Q: How does a small helical binder hold on to a surface that mixes greasy side chains with charged ones, covering the first without stranding the second away from water? The target is 3-hydroxyacyl-CoA dehydrogenase from Pancrustacea, possibly a single domain of it.

Target: MTHSFGKVIRTPETSDETYGKMMAWGNTIGKTTITCKDTPGFVVNRLLGPYLNEALKMLERGVATAQDIDTAMKLGAGYPMGPFELMDYIGLDTHKIVADGWHRKFPNSHTFRPSEILETMVAEGKLGVKSGEGFYKYDKSSKL

Starting binder: DKFKKLFSDFFEEFSKISKKKDSPSEAIRELSKVYKEMRSRFEEIIKKSDDPEKPEKYRAFFVWIFNYLAEYFYAKFDDE

Co-folded model of the target and the binder:
């Protein structure tokens, strides 16, 4: 059964969106298919957004540095990148657009409240790798 | 570091797609094609890996990133 995001009624090509989601799910779990009700972000996106936002909140509260949080997630959970390096590669402006979209869908959820650090860094033009600086500094050549 | 190069290439292709004036459906279709190519490169890398647990964690993370980038296009055009 093909499922939509439940938000793309305004787009003429809802089936293409569902196809992309189904392809991603099939590849994620190999040959195993999962069932998910038609809900925003289904399973994977619905968990990744809160994860990144919670990392931002930890940084905002001074719990740890971005470097230490990234290191902890790579070593403790086996992630290929920690959340701050990931956001730098994605682009902080890109993440802000995604986060704002979630906030509009769930305006009363503390989980999706906007991040003060994210807002400030985007306003300062610190967008990550593409701008040369985000949570970390980058040069024009690839980092070695 | 081979996986970091792969992710970097993926994000570069995403950036090119995100700058086009395509519809969300067209952008996601293009992203799906890039994903399939990057998945093929990823599977080649894991065939050479000595760490039996790393390939599965990286595979899950890679697909997680694809879904996240697809959400960008929905959120971007939903903001209109």
């Amino acid at each position: 059964m093909t499922h939509s995001f439940g938000k793309v009624i305004r787009t003429p090509e809802t089936s293409d969106e569902t196809y992309g989601k189904m392809m991603a799910w099939g590849n994620t779990i190999g040959k195993t298919t999962i069932t998910c009700k038609d809900t925003p972000g289904f399973v994977v996106n619905r968990l990744l957004g809160p994860y990144l936002n919670e990392a931002l909140k930890m940084l905002e509260r001074g719990v740890a540095t971005a470097q230490d949080i990234d290191t902890a997630m790579k070593l403790g959970a086996g992630y290929p990148m920690g959340p701050f390096e990931l956001m730098d590669y994605i682009g902080l402006d890109t993440h802000k657009i995604v986060a704002d979209g979630w906030h509009r869908k769930f305006p009363n959820s503390h989980t999706f409240r906007p991040s003060e650090i994210l807002e400030t860094m985007v306003a300062e033009g610190k967008l990550g790798v593409k701008s040369g600086e985000g949570f970390y500094k980058y040069d024009k050549s690839s980092k070695l | 570091d081979k996986f970091k190069k792969l992710f970097s290439d993926f994000f570069e292709e995403f950036s090119k797609i995100s700058k086009k004036k395509d519809s969300p459906s067209e952008a996601i279709r293009e992203l799906s094609k890039v994903y399939k190519e990057m998945r093929s490169r990823f599977e080649e890398i894991i065939k050479k890996s000595d760490d039996p647990e790393k390939p599965e964690k990286y595979r899950a993370f890679f697909v997680w990133i694809f879904n996240y980038l697809a959400e960008y296009f929905y959120a971007k055009f939903d903001d209109e």

A: It begins by laying its first and third helices across the target's helices and a loop, mostly through aromatic side chains. All structures and binding effects here are computational predictions, with no experimental measurement behind them. Each mutant is built on the incumbent, the best binder so far, and compared with it.

Q: What comes of phenylalanine in place of Tyr35, in helix 2, and arginine in place of Tyr74, in helix 3?

A: Predicted affinity is about the same, so the starting binder stays. Residue 35 moves from target Asn27 to Trp25. Arg74 gives up the tyrosine's hydrogen bond to the backbone of target Glu17 and only grazes Ile9. Neither hydroxyl seems essential.

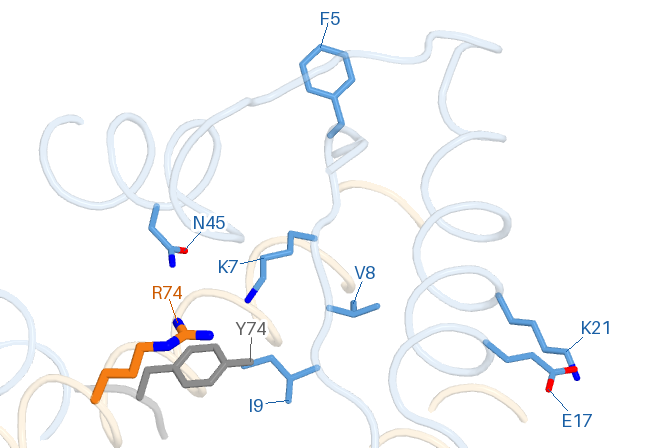
Arginine in place of Tyr74 near target Ile9 and Glu17, with the old side chain gray, the new orange and the target's residues blue. Each close-up shows one of several predicted models, with close polar atoms joined by dashes; the description keeps to bonds found in a majority of the models.

Q: And tyrosine in place of both Phe61 and Phe66, in helix 3?

A: The mutant scores level and is set aside. Tyr61 keeps target Tyr79 and Pro80 but trades packing against Met81 and Leu86 for a hydrogen bond to the Met81 backbone, perhaps an even exchange. Residue 66 has no lasting contact either way.

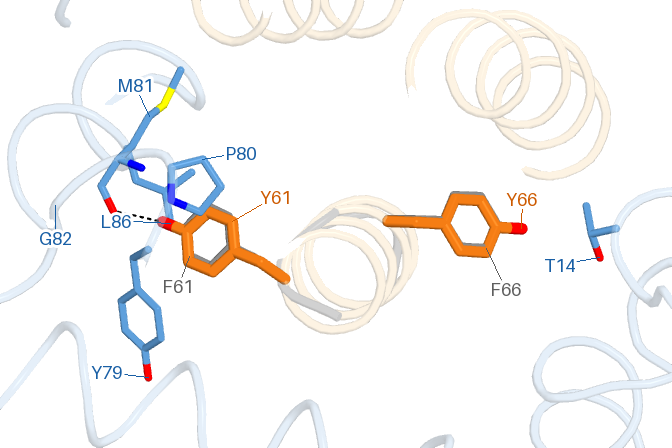
Tyrosine in place of Phe61 and Phe66, the old binder overlaid on the new pose, with target Tyr79, Pro80, Met81 and Leu86.

Q: Serine in place of Arg39, in helix 2, with asparagine in place of Tyr72, in helix 3?

A: These are predicted to be tolerated, without displacing the incumbent. Ser39 loses the hydrogen bond to target Asn27. Asn72 leaves target Thr94 and Ile97, keeps Val98 and hydrogen-bonds to Trp102, which may compensate.

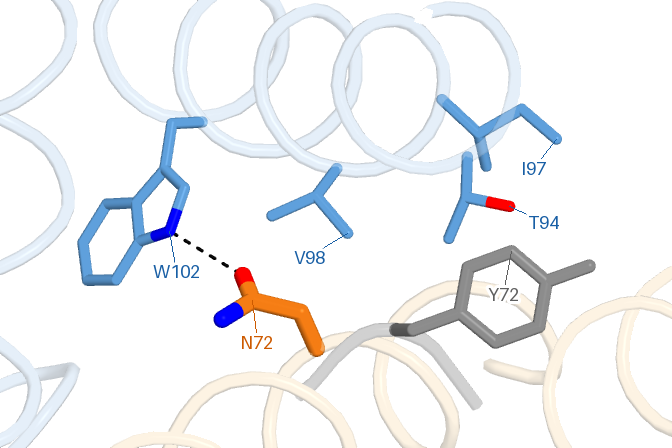
Asparagine in place of Tyr72, with target Thr94, Ile97, Val98 and Trp102.

Q: Isoleucine in place of Tyr68, in helix 3, with arginine in place of Tyr74?

A: Predicted affinity hardly moves, and the incumbent stays. Tyr68 touches target Leu48, Leu52, Ile90 and Val98 and hydrogen-bonds to Asn45 and His95; isoleucine retains only Ile90. Arg74 finds no regular partner. The contacts do not explain why so much is lost so cheaply.

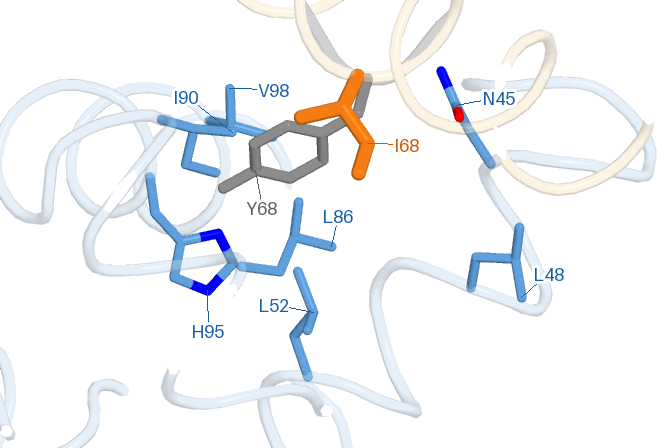
Isoleucine in place of Tyr68, with target Leu48, Leu52, Ile90, His95 and Val98.

Q: Tryptophan in place of Val63 and isoleucine in place of Trp64, both in helix 3?

A: The prediction is a tie, so neither is kept. Residue 64 loses target Leu48, Tyr51 and Tyr79, retaining Val44. Residue 63 moves from target Ala24, Asn27 and Thr28 to Phe5, Met22 and Met23. One ring's new burial may offset the other's removal.

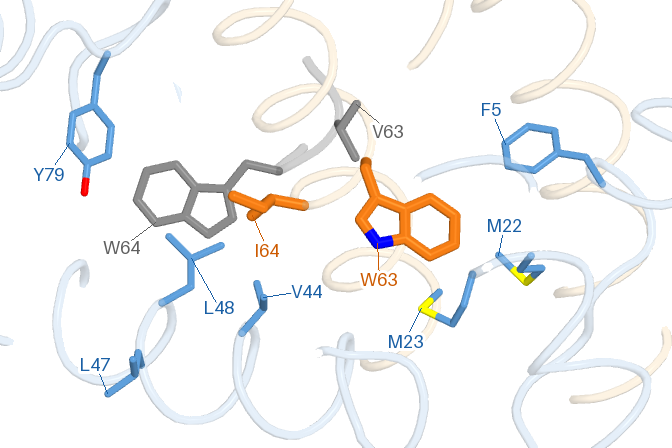
Tryptophan in place of Val63 and isoleucine in place of Trp64, with target Phe5, Met22, Met23 and Val44.

Q: Glutamate in place of Ser25, in helix 2, and methionine in place of Ala75, in helix 3?

A: Predicted affinity increases, and this becomes the incumbent. Ala75 touches target Ile97 and hydrogen-bonds through backbone to Arg104; the long, flexible methionine lies across Val98, Gly101, Trp102 and Lys105. Binder Glu71 exchanges its salt bridge to target Lys105 for a hydrogen bond to Trp102. Glu25 has no stable contact, so Met75 is the likelier cause, though neither is tested alone.

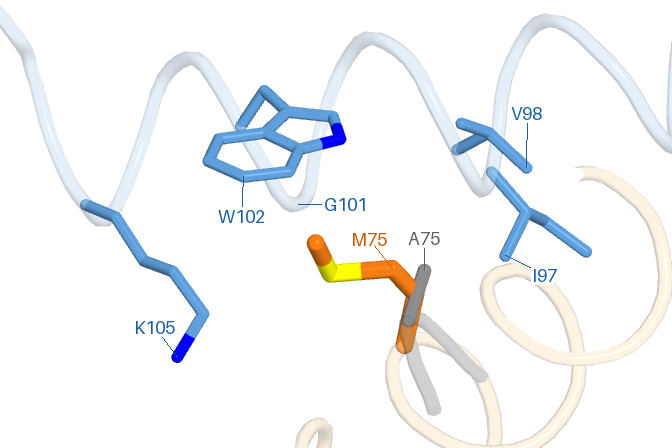
Methionine in place of Ala75, with target Val98, Gly101, Trp102 and Lys105.

Q: Glutamate in place of Lys5, in helix 1, and tryptophan in place of Phe61?

A: This mutant comes out ahead in the prediction, and both mutations carry forward. Residue 5 stays off the target. The broader ring at 61 adds target Met81 to Tyr79, Pro80 and Leu86. As the binder resettles, its Phe11 reaches target Met81, its Ile65 reaches Leu48 and its Leu69 reaches Ile90, suggesting a snugger fit overall.

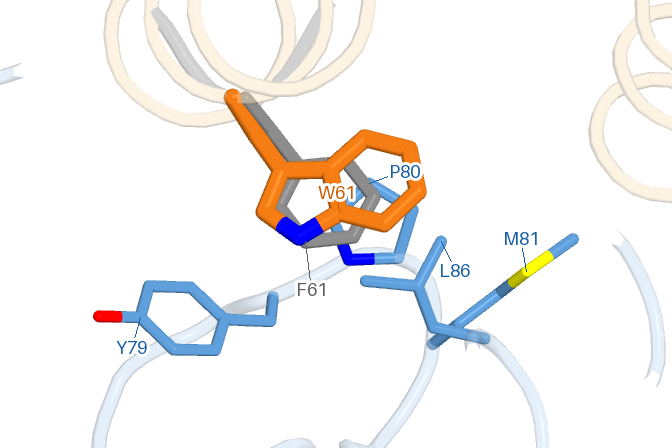
Tryptophan in place of Phe61, the old binder overlaid on the new pose, with target Tyr79, Pro80, Met81 and Leu86.

Q: Leucine in place of Phe7, in helix 1, and lysine in place of Arg59, in helix 3?

A: It scores below the incumbent and is dropped. Phe7 covers target Pro80 and Met81, leucine only Met81, and the contacts just gained by binder Phe11, Ile65 and Leu69 disappear. Residue 59 engages nothing consistently. Aromatic rings stack well on proline, which may be what leucine lacks.

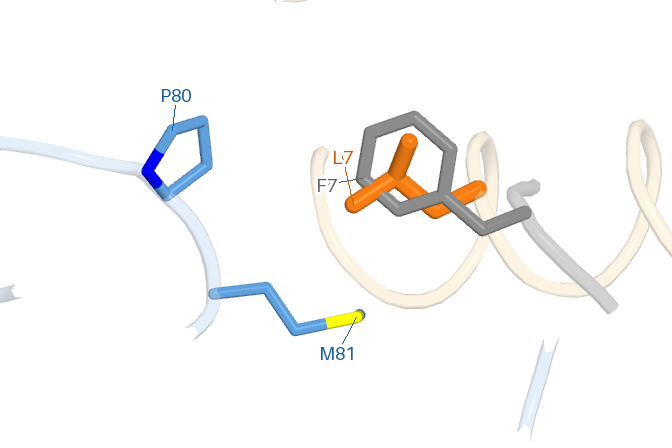
Leucine in place of Phe7, with target Pro80 and Met81.

Q: Leucine in place of Phe7 again, with tryptophan in place of Tyr58, in helix 3?

A: Predicted affinity decreases sharply. Leu7 again misses target Pro80, while residue 58 still rests on it. Binder Trp64 also loses target Leu47. The steeper fall hints that the bulkier ring fits poorly beside this loop.

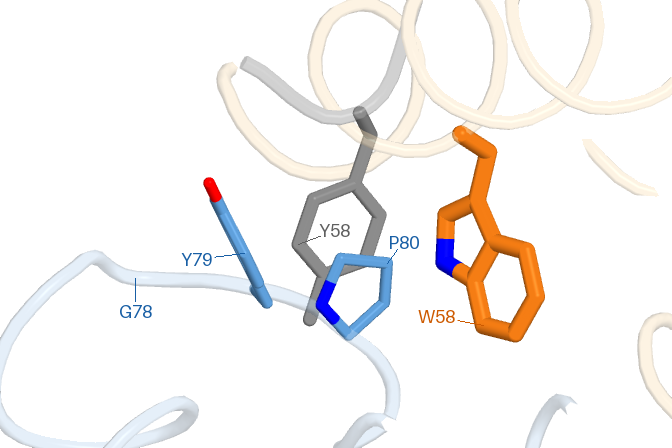
Tryptophan in place of Tyr58, with target Gly78, Tyr79 and Pro80.

Q: Proline in place of Lys36, in helix 2, and tryptophan in place of Tyr68?

A: The pair is predicted to be very damaging. No reliable binding arrangement emerges, so new contacts cannot be read. Lys36 has no target partner to lose, but proline can break its helix, and tryptophan may overfill the tyrosine's pocket. Either could be responsible.

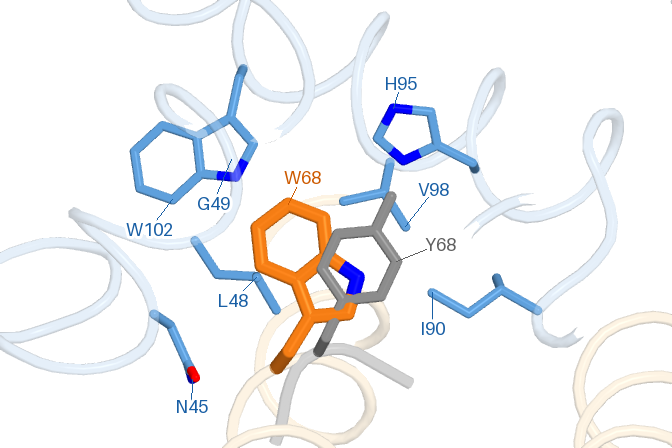
Tryptophan in place of Tyr68 in an uncertain pose, with target Leu48, Ile90, His95 and Val98.

Q: Valine in place of Leu69 and aspartate in place of Glu71, both in helix 3?

A: This comes out far behind in the prediction. Both side chains shorten: Val69 scarcely reaches target Ile90, while Asp71 keeps the hydrogen bond to Trp102 but packs against Asn45 instead. Looser hydrophobic packing is a plausible cause.

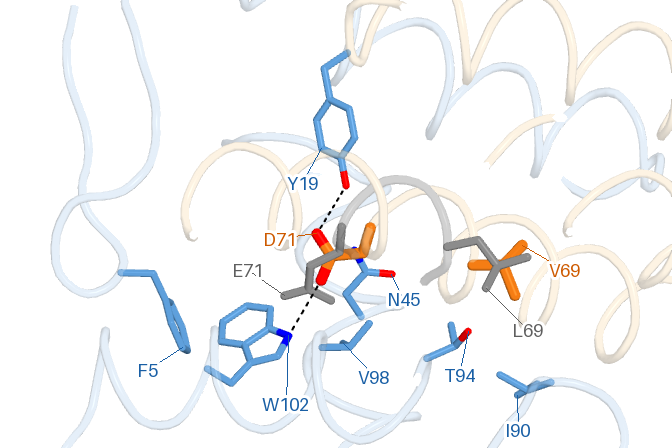
Valine in place of Leu69 and aspartate in place of Glu71, with target Asn45, Ile90 and Trp102.

Q: Aspartate in place of Glu25 and glutamate in place of Tyr58?

A: Predicted affinity decreases. Residue 25 remains unengaged. Glu58 still meets target Pro80, but a carboxylate is probably a poor cover for that nonpolar ring, and binder Phe7 slips off it too.

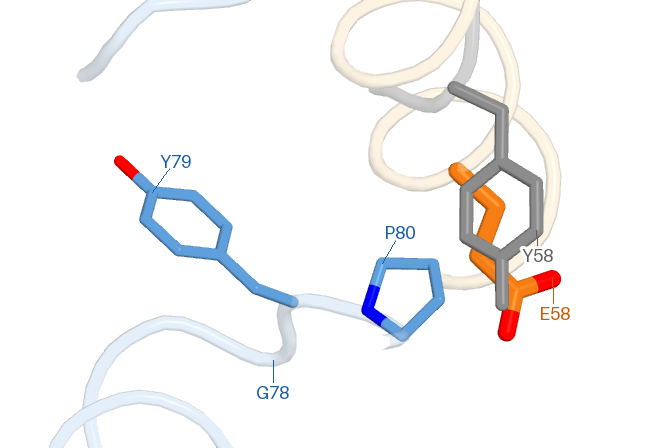
Glutamate in place of Tyr58, with target Gly78, Tyr79 and Pro80.

Q: Glutamine in place of Ala70 and methionine in place of Asp79, both in helix 3?

A: They are predicted to be advantageous, giving a new incumbent. Residue 70 has no settled contact before or after. Binder residue 79 gives up a salt bridge with target Arg104 to pack against Ile97 and Arg104. Covering hydrocarbon may be worth more than a water-exposed ion pair, although Gln70 could contribute.

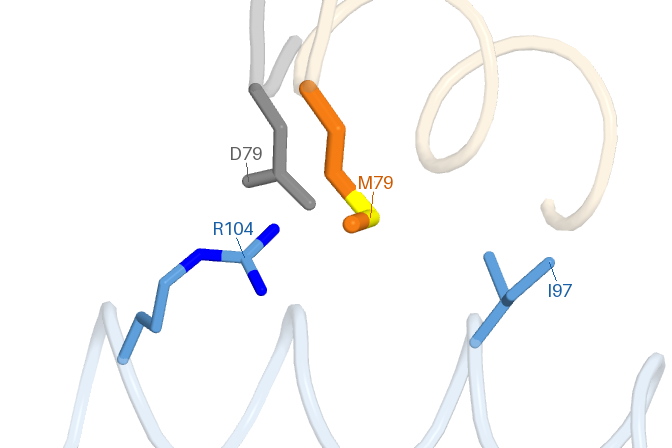
Methionine in place of Asp79, with target Ile97 and Arg104.

Q: Aspartate in place of Phe11, in helix 1, and serine in place of Leu69?

A: The mutant scores far below the incumbent. Phe11 spans target Met81, Leu86, Tyr89 and Ile90; aspartate abandons them for Lys130. Ser69 loses target Ile90. Both mutations strip cover from the same greasy patch, which probably explains the fall.

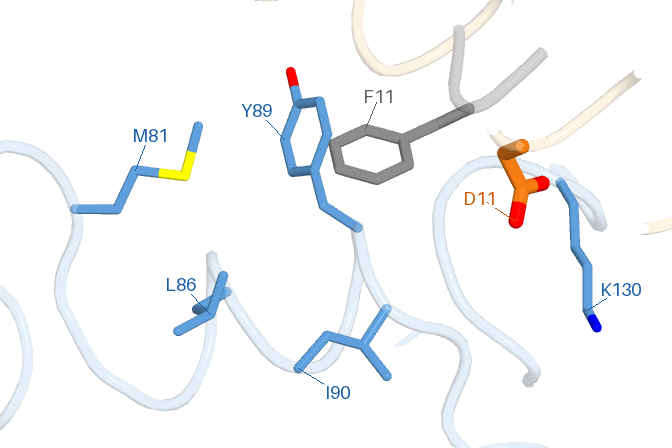
Aspartate in place of Phe11, with target Met81, Leu86, Tyr89, Ile90 and Lys130.

Q: Lysine in place of Tyr58 and glutamate in place of Leu69?

A: Predicted affinity drops steeply. Lys58 stays against target Pro80, but Glu69 leaves Ile90, and binder Trp64 loses its hydrogen bond to the backbone of target Val44. Charges seem ill suited to these nonpolar partners.

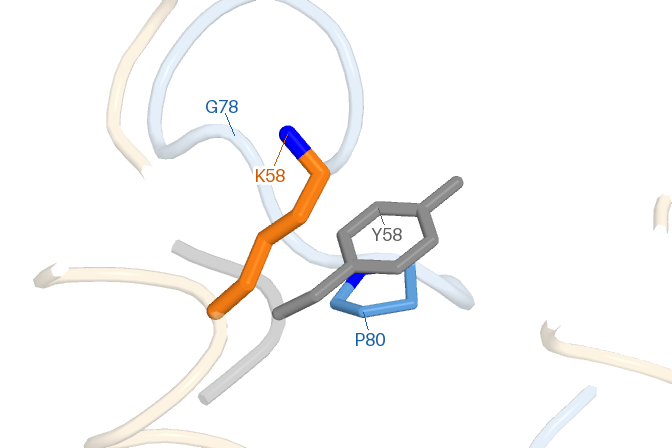
Lysine in place of Tyr58, the old binder overlaid on the new pose, with target Gly78 and Pro80.

Q: Methionine in place of Lys57, in helix 3, with serine in place of Leu69?

A: The prediction puts it well behind. Like the lysine, Met57 merely brushes the target around Ala77 and Gly78. Ser69 again lets go of target Ile90, and binder Phe11 and Ile65 lose packing, so the serine is the stronger suspect.

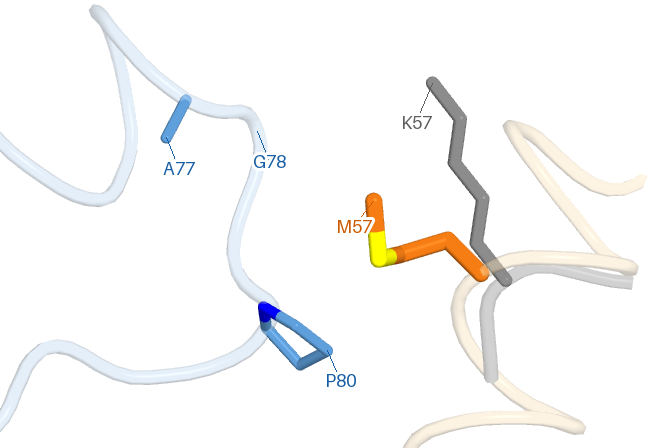
Methionine in place of Lys57, the old binder overlaid on the new pose, with target Ala77, Gly78 and Pro80.

Q: Methionine in place of Leu69 and leucine in place of Tyr72?

A: Together they are predicted to be severely damaging. Yet Met69 still touches target Ile90, and Leu72 keeps Thr94, Ile97 and Val98, so these contacts offer no explanation. Elsewhere, the binder's rings lose some hold on the target's Tyr79–Met81 loop, and binder Lys19 nears the like-charged target Lys130. Shape may matter as well as greasiness.

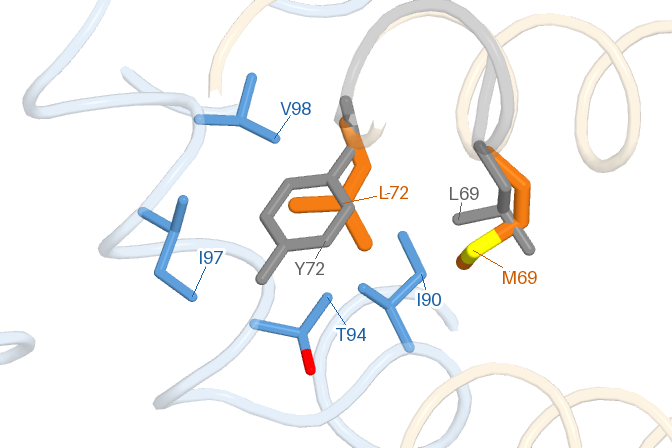
Methionine in place of Leu69 and leucine in place of Tyr72, with target Ile90, Thr94, Ile97 and Val98.

Q: Asparagine in place of Leu69 and valine in place of Met75?

A: It scores much lower than the incumbent. Polar Asn69 loses target Ile90. Val75 touches target Ile97 and Val98 but falls short of Gly101 and Trp102. Both losses may count.

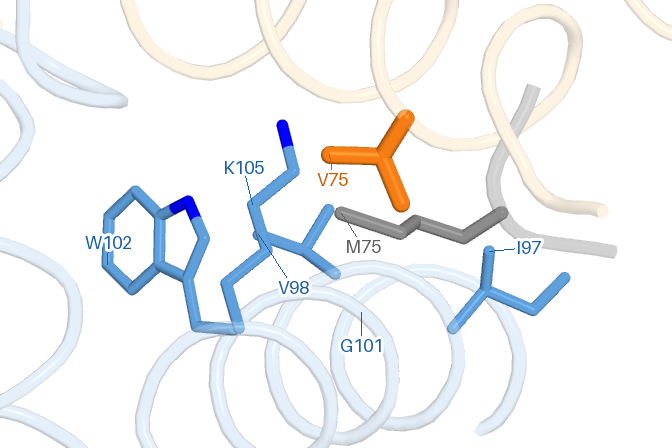
Valine in place of Met75, with target Ile97, Val98, Gly101 and Trp102.

Q: Leucine in place of Asp9, in helix 1, and asparagine in place of Tyr68?

A: The mutant comes out behind in the prediction. Residue 9 stays clear of the target. Asn68 packs against target Leu48 and hydrogen-bonds to its backbone, but loses Leu52, Ile90, Val98 and the hydrogen bond to His95. A small amide probably leaves this pocket underfilled.

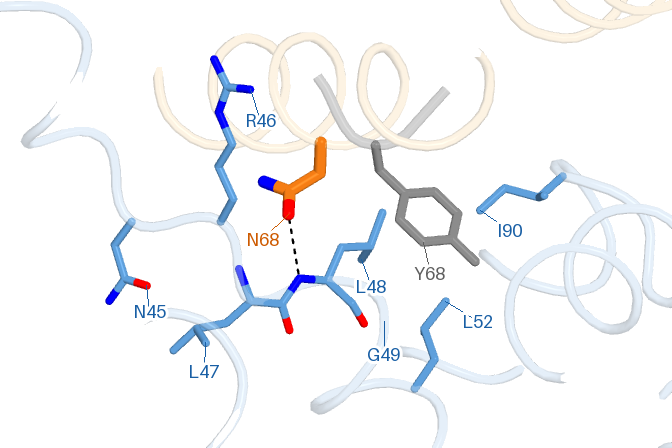
Asparagine in place of Tyr68, with target Leu48, Leu52 and Ile90.

Q: Which binder is best overall?

A: The incumbent carrying Glu5, Glu25, Trp61, Gln70, Met75 and Met79. It scores far above the start, with a confidently predicted interface.

Its sequence: DKFKELFSDFFEEFSKISKKKDSPEEAIRELSKVYKEMRSRFEEIIKKSDDPEKPEKYRAWFVWIFNYLQEYFYMKFDME

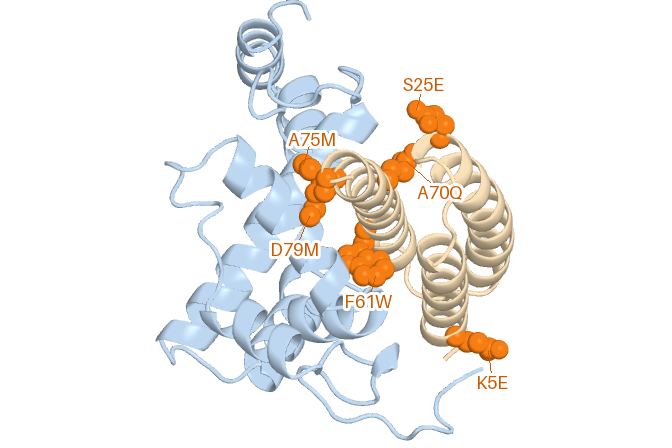
The final complex, target pale blue and binder pale orange, with side chains that differ from the start as orange spheres.

Q: What does this target want from a binder?

A: The predictions favor broad hydrophobic cover, though paired mutations leave individual credit uncertain. Binder Phe7, Tyr58 and Trp61 put rings on the target's Pro80 loop, while Phe11, Ile65 and Leu69 cover its Leu86 and Ile90 patch. Trp64 and Tyr68 flank target Leu48 and add hydrogen bonds, and Tyr72 lies on target Thr94, Ile97 and Val98, although each of these rings is replaceable in a mutant of the starting binder. Long nonpolar side chains at binder positions 75 and 79 extend the cover toward target Trp102 and Arg104. Polar partners remain at the edges, binder Lys4 with target Glu85 and binder Glu71 with target Trp102.

The predictions argue against charges at binder positions 11 and 58, shrinking Phe7 or Met75, and proline within a helix. Above all they favor keeping Leu69: every mutant that replaces it, even with another hydrophobic residue, scores far below its incumbent.